Q: A phenylalanine on one of the target's helices lies against several binder side chains at once. What are the two proteins?

The target, a STAS/SEC14 domain-containing protein from Gammaproteobacteria: MERIGDIGVFRLEGESRLEPAVKRVAEAIHDARELGLRKLMVVTSGLTGLGPLTVADRLGMVREWAEATQGRLVMAMVTHPDLIDPERFGVVAAASFGLHGNVFTSEAPALDWLGEQP

The starting minibinder: HKKKKISKLERKFERLKRKINKLLSDEEEYEEEEEDEEADEEEREIREALIEAKDLAKNYLKSGNVKGLRNIIKLMKLLIRKLKKLRKARKKQ

Here is the predicted structure of the unmutated complex.
Amino acid sequence: MERIGDIGVFRLEGESRLEPAVKRVAEAIHDARELGLRKLMVVTSGLTGLGPLTVADRLGMVREWAEATQGRLVMAMVTHPDLIDPERFGVVAAASFGLHGNVFTSEAPALDWLGEQP
Amino acid sequence: HKKKKISKLERKFERLKRKINKLLSDEEEYEEEEEDEEADEEEREIREALIEAKDLAKNYLKSGNVKGLRNIIKLMKLLIRKLKKLRKARKKQ
Repeated sequence: MERIGDIGVFRLEGESRLEPAVKRVAEAIHDARELGLRKLMVVTSGLTGLGPLTVADRLGMVREWAEATQGRLVMAMVTHPDLIDPERFGVVAAASFGLHGNVFTSEAPALDWLGEQP
Repeated sequence: HKKKKISKLERKFERLKRKINKLLSDEEEYEEEEEDEEADEEEREIREALIEAKDLAKNYLKSGNVKGLRNIIKLMKLLIRKLKKLRKARKKQ
């Protein structure tokens, strides 16, 4: 797994459907935990083909990711602005399932935010 | 003091529970014969999410999980807002 200091980095690029992409992120979460990492940046700004995300889509993905973290990993997502809900639904839902996370449109602020986490 | 924080959050949960129950009973326009049953799919998803959130809130309250209860209350509020926006948009059509 790529690293920037104590932060794991996982990148997805190319055309993908939602379900495979969600599964790949869950696998990266598992890998980060096995390495003993506490911080993960996931970069999905290179993904295409996901289409519009429904409420059910957003709940399903953060529920799966929260379960994979087991409360042991802080996550930052770096993704397209079009995939970020204006009310930040994914961040709120993730917190409800025990996943401490945030969402960004570029890597620098994501790394800064992760660096501020314990 | 944990007991004081839980009691405050419990009162918030009870108010939201009553609001959710009222919102779910006021959607009679979906009485099966209306023309846009596919348009109700997103509303159905939000309604199911609200039911699940109520159950999670009960579990957090029973276990004394202040952080979990606080976070699930935020989610319930956001789901209520999304439901109201969805219904408002449908009335303008």

A: That phenylalanine is target F89, touched by L75, L78, L79 and K82 on the binder's third helix. Nearby, binder R81 and K82 form salt bridges with an acidic target loop. The binder's second helix meets target V55, A56, R63, S96 and F97. All structures and binding effects here come from models, and none is an experimental finding.

Q: What happens with E42->F + K74->L? Binder E42 grazes target V55, and binder K74 grazes target V92.

A: Predicted binding is sharply reduced, and the binder has no reliable placement. Trading two charges for hydrophobic groups may not suit these peripheral positions, but their effects cannot be separated.

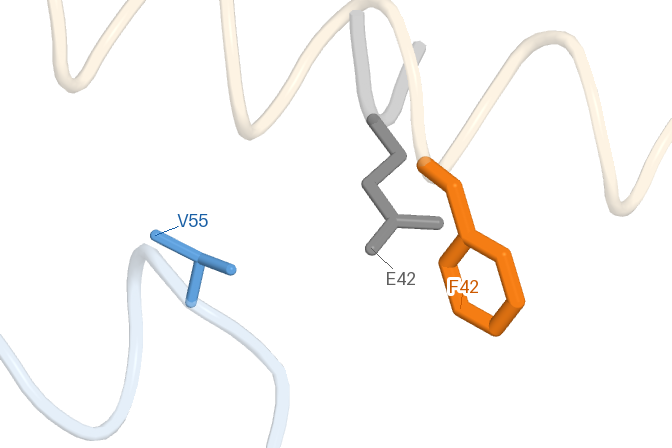
E42->F near target V55, with the old side chain gray, the new one orange and target residues blue. Throughout, dashed lines are the polar contacts of just the one model drawn; some don't hold up in repeat predictions, and the text doesn't count them.

Q: And E45->Q + L78->S? E45 rests on target A56, and L78 on target E87, F89 and V92.

A: This candidate is expected to hurt. Its position on the target is uncertain. Small, polar serine probably leaves the hydrophobic patch uncovered, though the glutamine may contribute.

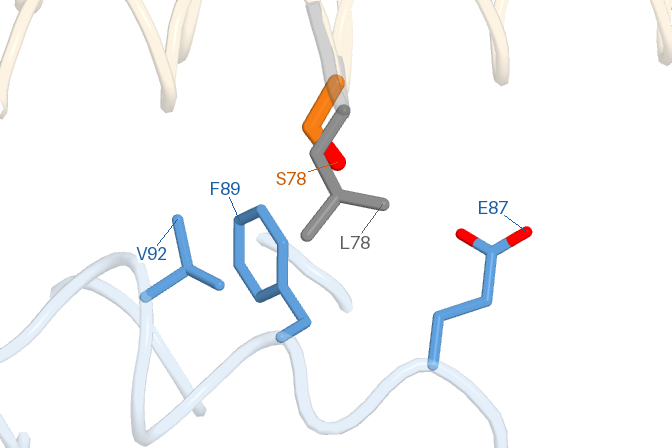
L78->S with target E87, F89 and V92.

Q: Both L78 and L79 touch target F89. What about L78->F + L79->V?

A: Predicted binding is greatly reduced, with no dependable bound structure. Both remain hydrophobic, so shape may be the issue: one grows a ring, while the other shortens and branches near the backbone.

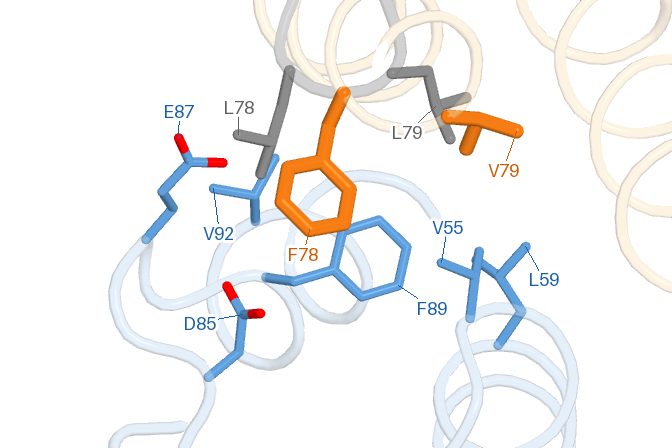
L78->F + L79->V with target V55, L59, D85, E87, F89 and V92.

Q: How does E45->L + K82->Y fare? E45 touches target A56, while K82 lies against target V55 and F89 and pairs with D85 and E87.

A: The pair is expected to hurt, and no clear binding arrangement emerges. Tyrosine cannot form lysine's salt bridges, a plausible cause, although leucine's part is unknown.

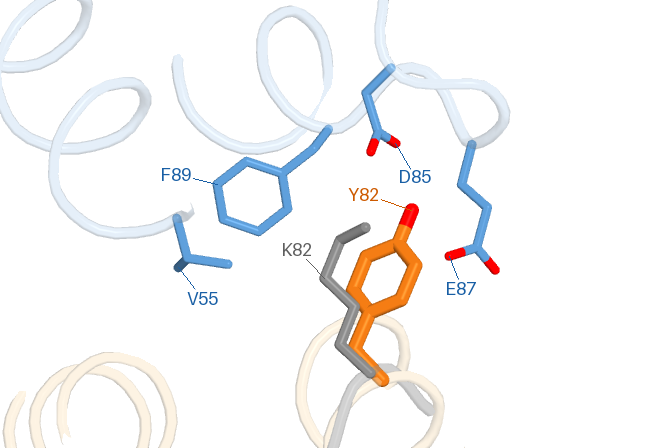
K82->Y with target V55, D85, E87 and F89, the variant laid onto the earlier design's pose.

Q: What about I46->Q + K82->G? I46, like K82, leans on target V55.

A: Here predicted binding is heavily reduced, and the docking is uncertain. Glycine removes the charged side chain and tends to weaken helices, while glutamine puts a polar group beside a valine. Either could be responsible.

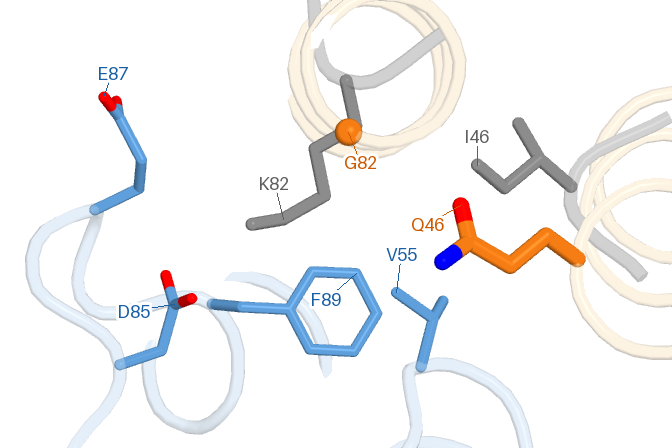
I46->Q + K82->G with target V55, D85, E87 and F89.

Q: Take N71->L + R81->Q. N71 touches target A95 and hydrogen-bonds through its backbone to target S96. R81 pairs with target E87.

A: Together they are expected to hurt badly. No trustworthy complex results. Glutamine gives up a charge and leucine may fit poorly, but neither can be singled out.

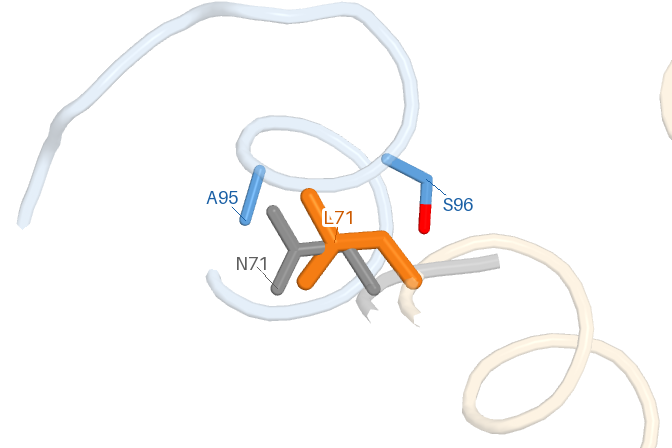
N71->L with target A95 and S96.

Q: What does L79->Y do alone, replacing a leucine that contacts target F89?

A: Predicted binding is much reduced, and the binder finds no settled position. The space beside F89 may be particular about shape, accommodating leucine better than a large ring with a hydroxyl.

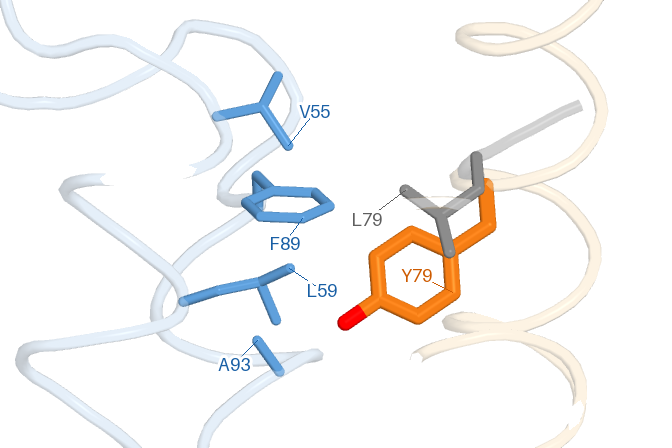
L79->Y with target V55, L59, F89 and A93.

Q: And E52->H + I72->L? E52 forms a salt bridge with target R63, and I72 only brushes target S96.

A: This is expected to hurt considerably, leaving the placement in doubt. Histidine lacks the negative charge that complements R63, which is a likely reason, though the leucine is not tested separately.

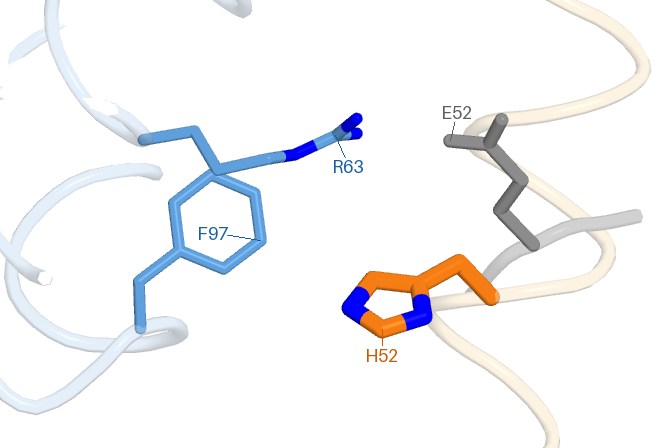
E52->H with target R63 and F97.

Q: What of E45->I + I72->A, at the residues touching target A56 and brushing target S96?

A: Predicted binding is improved, making this the best design so far, and both mutations carry forward. I45 still sits against A56, and A72 still skims S96. Elsewhere, binder E42 gains a hydrogen bond to the backbone of A56, and binder K74 settles against target V92. Isoleucine may suit the nonpolar alanine, or the smaller A72 may let the helices seat better. The credit cannot be divided.

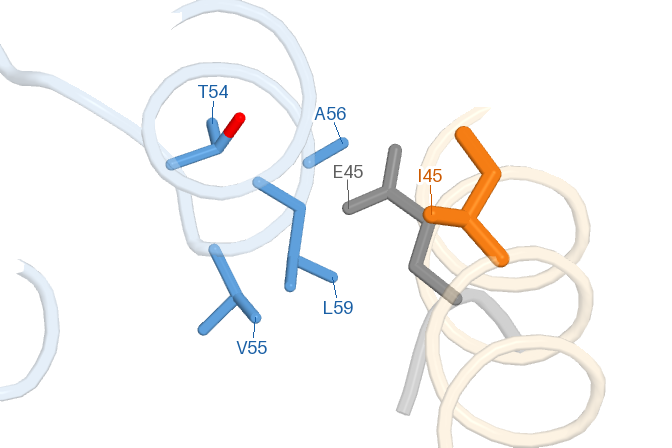
E45->I with target T54, V55, A56 and L59.

Q: On that design, what does I46->V do to the contact with target V55?

A: It is expected to hurt. V46 still reaches V55, but binder R81 stops packing against target E87. One carbon fewer may loosen the fit enough to shift the binder slightly.

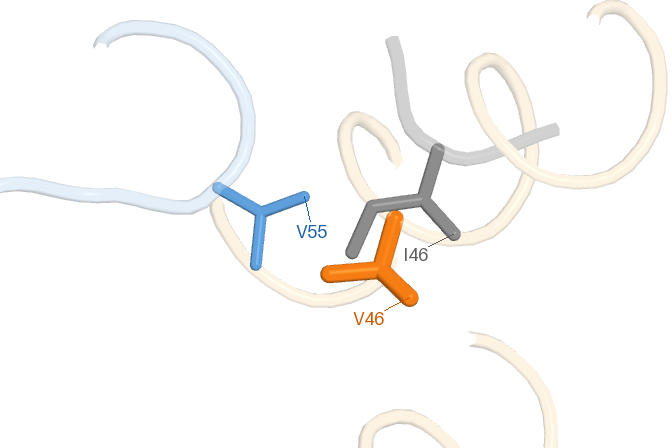
I46->V with target V55.

Q: What about K82->Y by itself, at the lysine touching target V55 and F89 and pairing with D85 and E87?

A: Relative to the best design so far, predicted binding is reduced. Tyrosine keeps both hydrophobic contacts and hydrogen-bonds to D85, but both salt bridges disappear. So do the bond from binder E42 to target A56 and the contact of binder K74 with target V92. The acidic loop seems to favor a positive charge here.

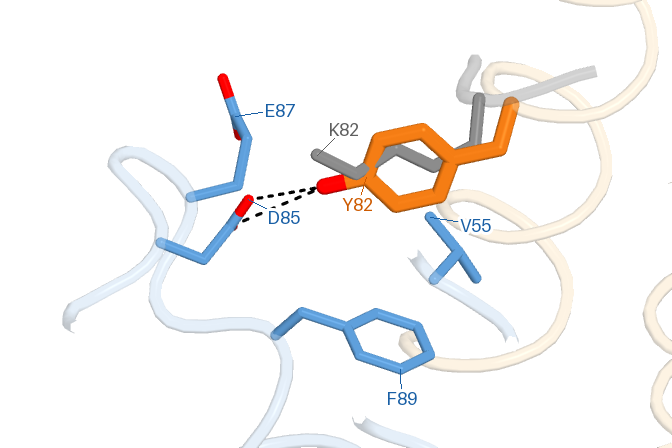
K82->Y with target V55, D85, E87 and F89.

Q: R81 both lies against target E87 and forms a salt bridge with it. What happens with R81->N?

A: Predicted binding is essentially unchanged, and the design keeps R81. Asparagine hardly reaches E87, but binder K85 forms a salt bridge with it instead, which probably compensates.

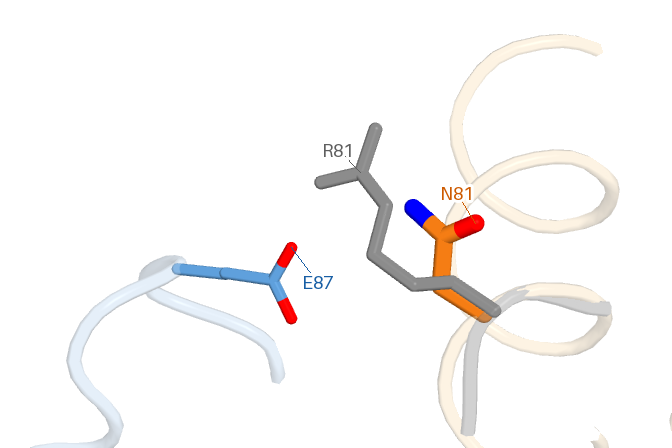
R81->N with target E87.

Q: And L78->I + R81->Y? Both old residues contact target E87, and L78 also covers target F89 and V92.

A: That combination is expected to hurt. I78 keeps F89 and V92 but loses E87, Y81 touches E87 without a salt bridge, and binder K74 leaves V92. Since R81 can be replaced, the altered branching at 78 is a suspect, but so is the bulky tyrosine.

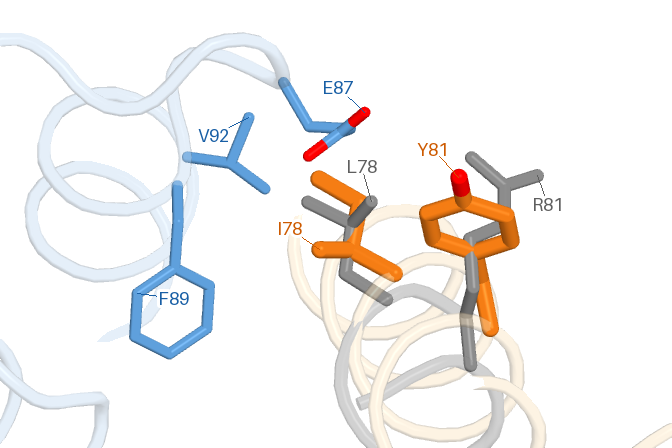
L78->I + R81->Y with target E87, F89 and V92.

Q: How about L75->V + L79->N? L75 fits against target F89, A93 and S96, with L79 alongside on F89.

A: Predicted binding is severely reduced, and no convincing complex forms. Shortening one leucine and making the other polar probably undermines the hydrophobic center.

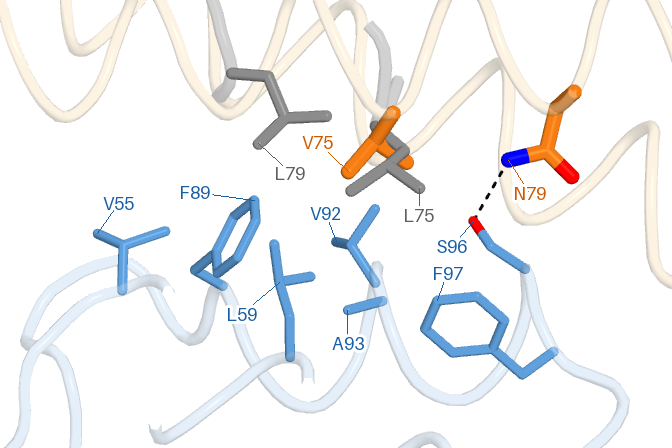
L75->V + L79->N with target V55, L59, F89, V92, A93, S96 and F97.

Q: What does E42->G do? In the best design so far, E42 touches target V55 and hydrogen-bonds to the backbone of V55 and A56.

A: The mutation is expected to hurt. Glycine makes no lasting target contact, and binder R81 no longer packs against target E87. Glutamate likely anchors this end by accepting bonds from backbone NH groups, and glycine may also loosen the helix.

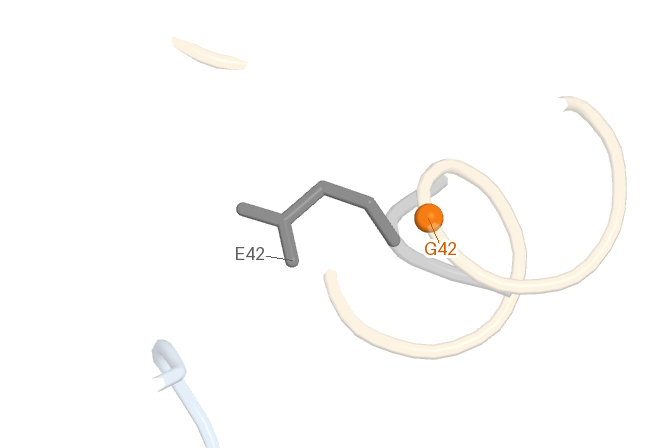
E42->G with the old binder laid onto the new pose, where no target residue is close enough to be drawn.

Q: And L79->M, at the leucine beside target F89?

A: Predicted binding is strongly reduced. Methionine keeps F89 and also reaches target V55 and L59, so the contacts do not explain the loss. As with the other replacements here, leucine's particular shape may be what is missing.

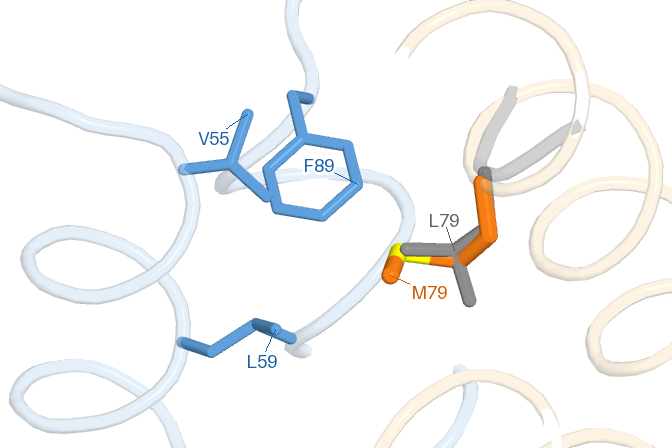
L79->M with target V55, L59 and F89.

Q: What about N71->Y, where the asparagine touches target A95 and its backbone bonds to target S96?

A: This is expected to help greatly, and it carries forward. Tyrosine retains the same two contacts, so no new partner accounts for the gain. Its broad ring may cover A95 more fully. Hydrophobicity alone may not suffice, since the candidate with N71->L fares poorly, although that one also changes R81.

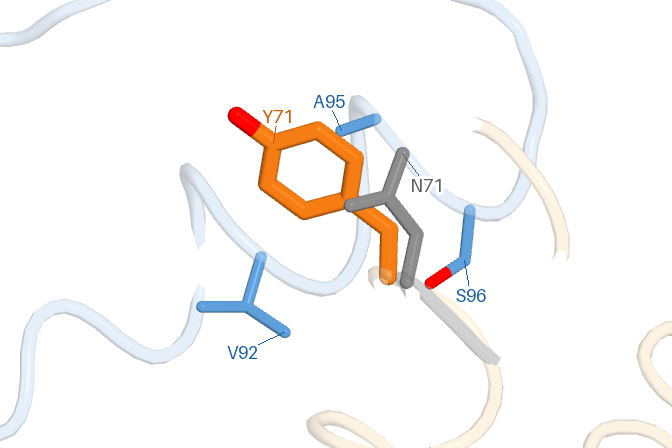
N71->Y with target V92, A95 and S96.

Q: Which design is best overall?

A: The one carrying E45->I + N71->Y + I72->A. Its predicted binding is greatly improved over the start, and its interface is modelled with confidence.

Its sequence: HKKKKISKLERKFERLKRKINKLLSDEEEYEEEEEDEEADEEERIIREALIEAKDLAKNYLKSGNVKGLRYAIKLMKLLIRKLKKLRKARKKQ

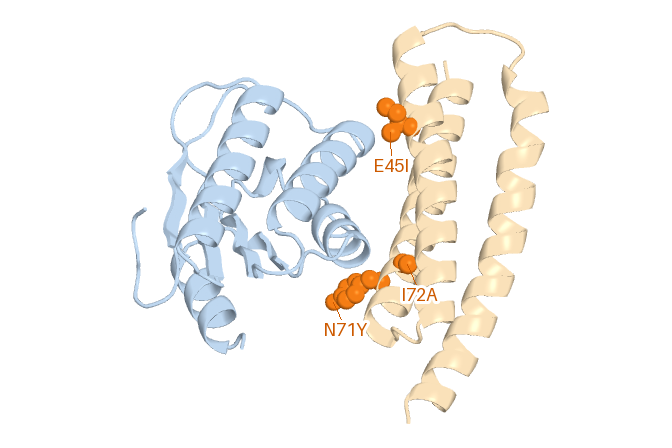
The final complex, with the target pale blue, the binder pale orange and side chains that differ from the start as orange spheres.

Q: What does this target want from a binder?

A: The predictions favor binder leucines at 75, 78 and 79 around target F89. The evidence is firmest at 79, since the other two only change in pairs. Binder I46 suits target V55, and tyrosine at 71 suits the area by target A95. Isoleucine at 45 and alanine at 72 are favored together.

Around that center, the predictions favor binder K82 for target D85 and E87, and binder E42 for the backbone of target V55 and A56. Binder E52 opposite target R63 looks worth keeping, though its role is never isolated, while position 81 tolerates asparagine when K85 can step in. Binder L56 on target F97 and binder Y60 bonding to target S96 persist but are untested.

The changes to avoid are reshaping the central leucines or making them polar, shortening I46, and removing the charged side chains at 42 or 82. Touching more target residues does not by itself improve predicted binding.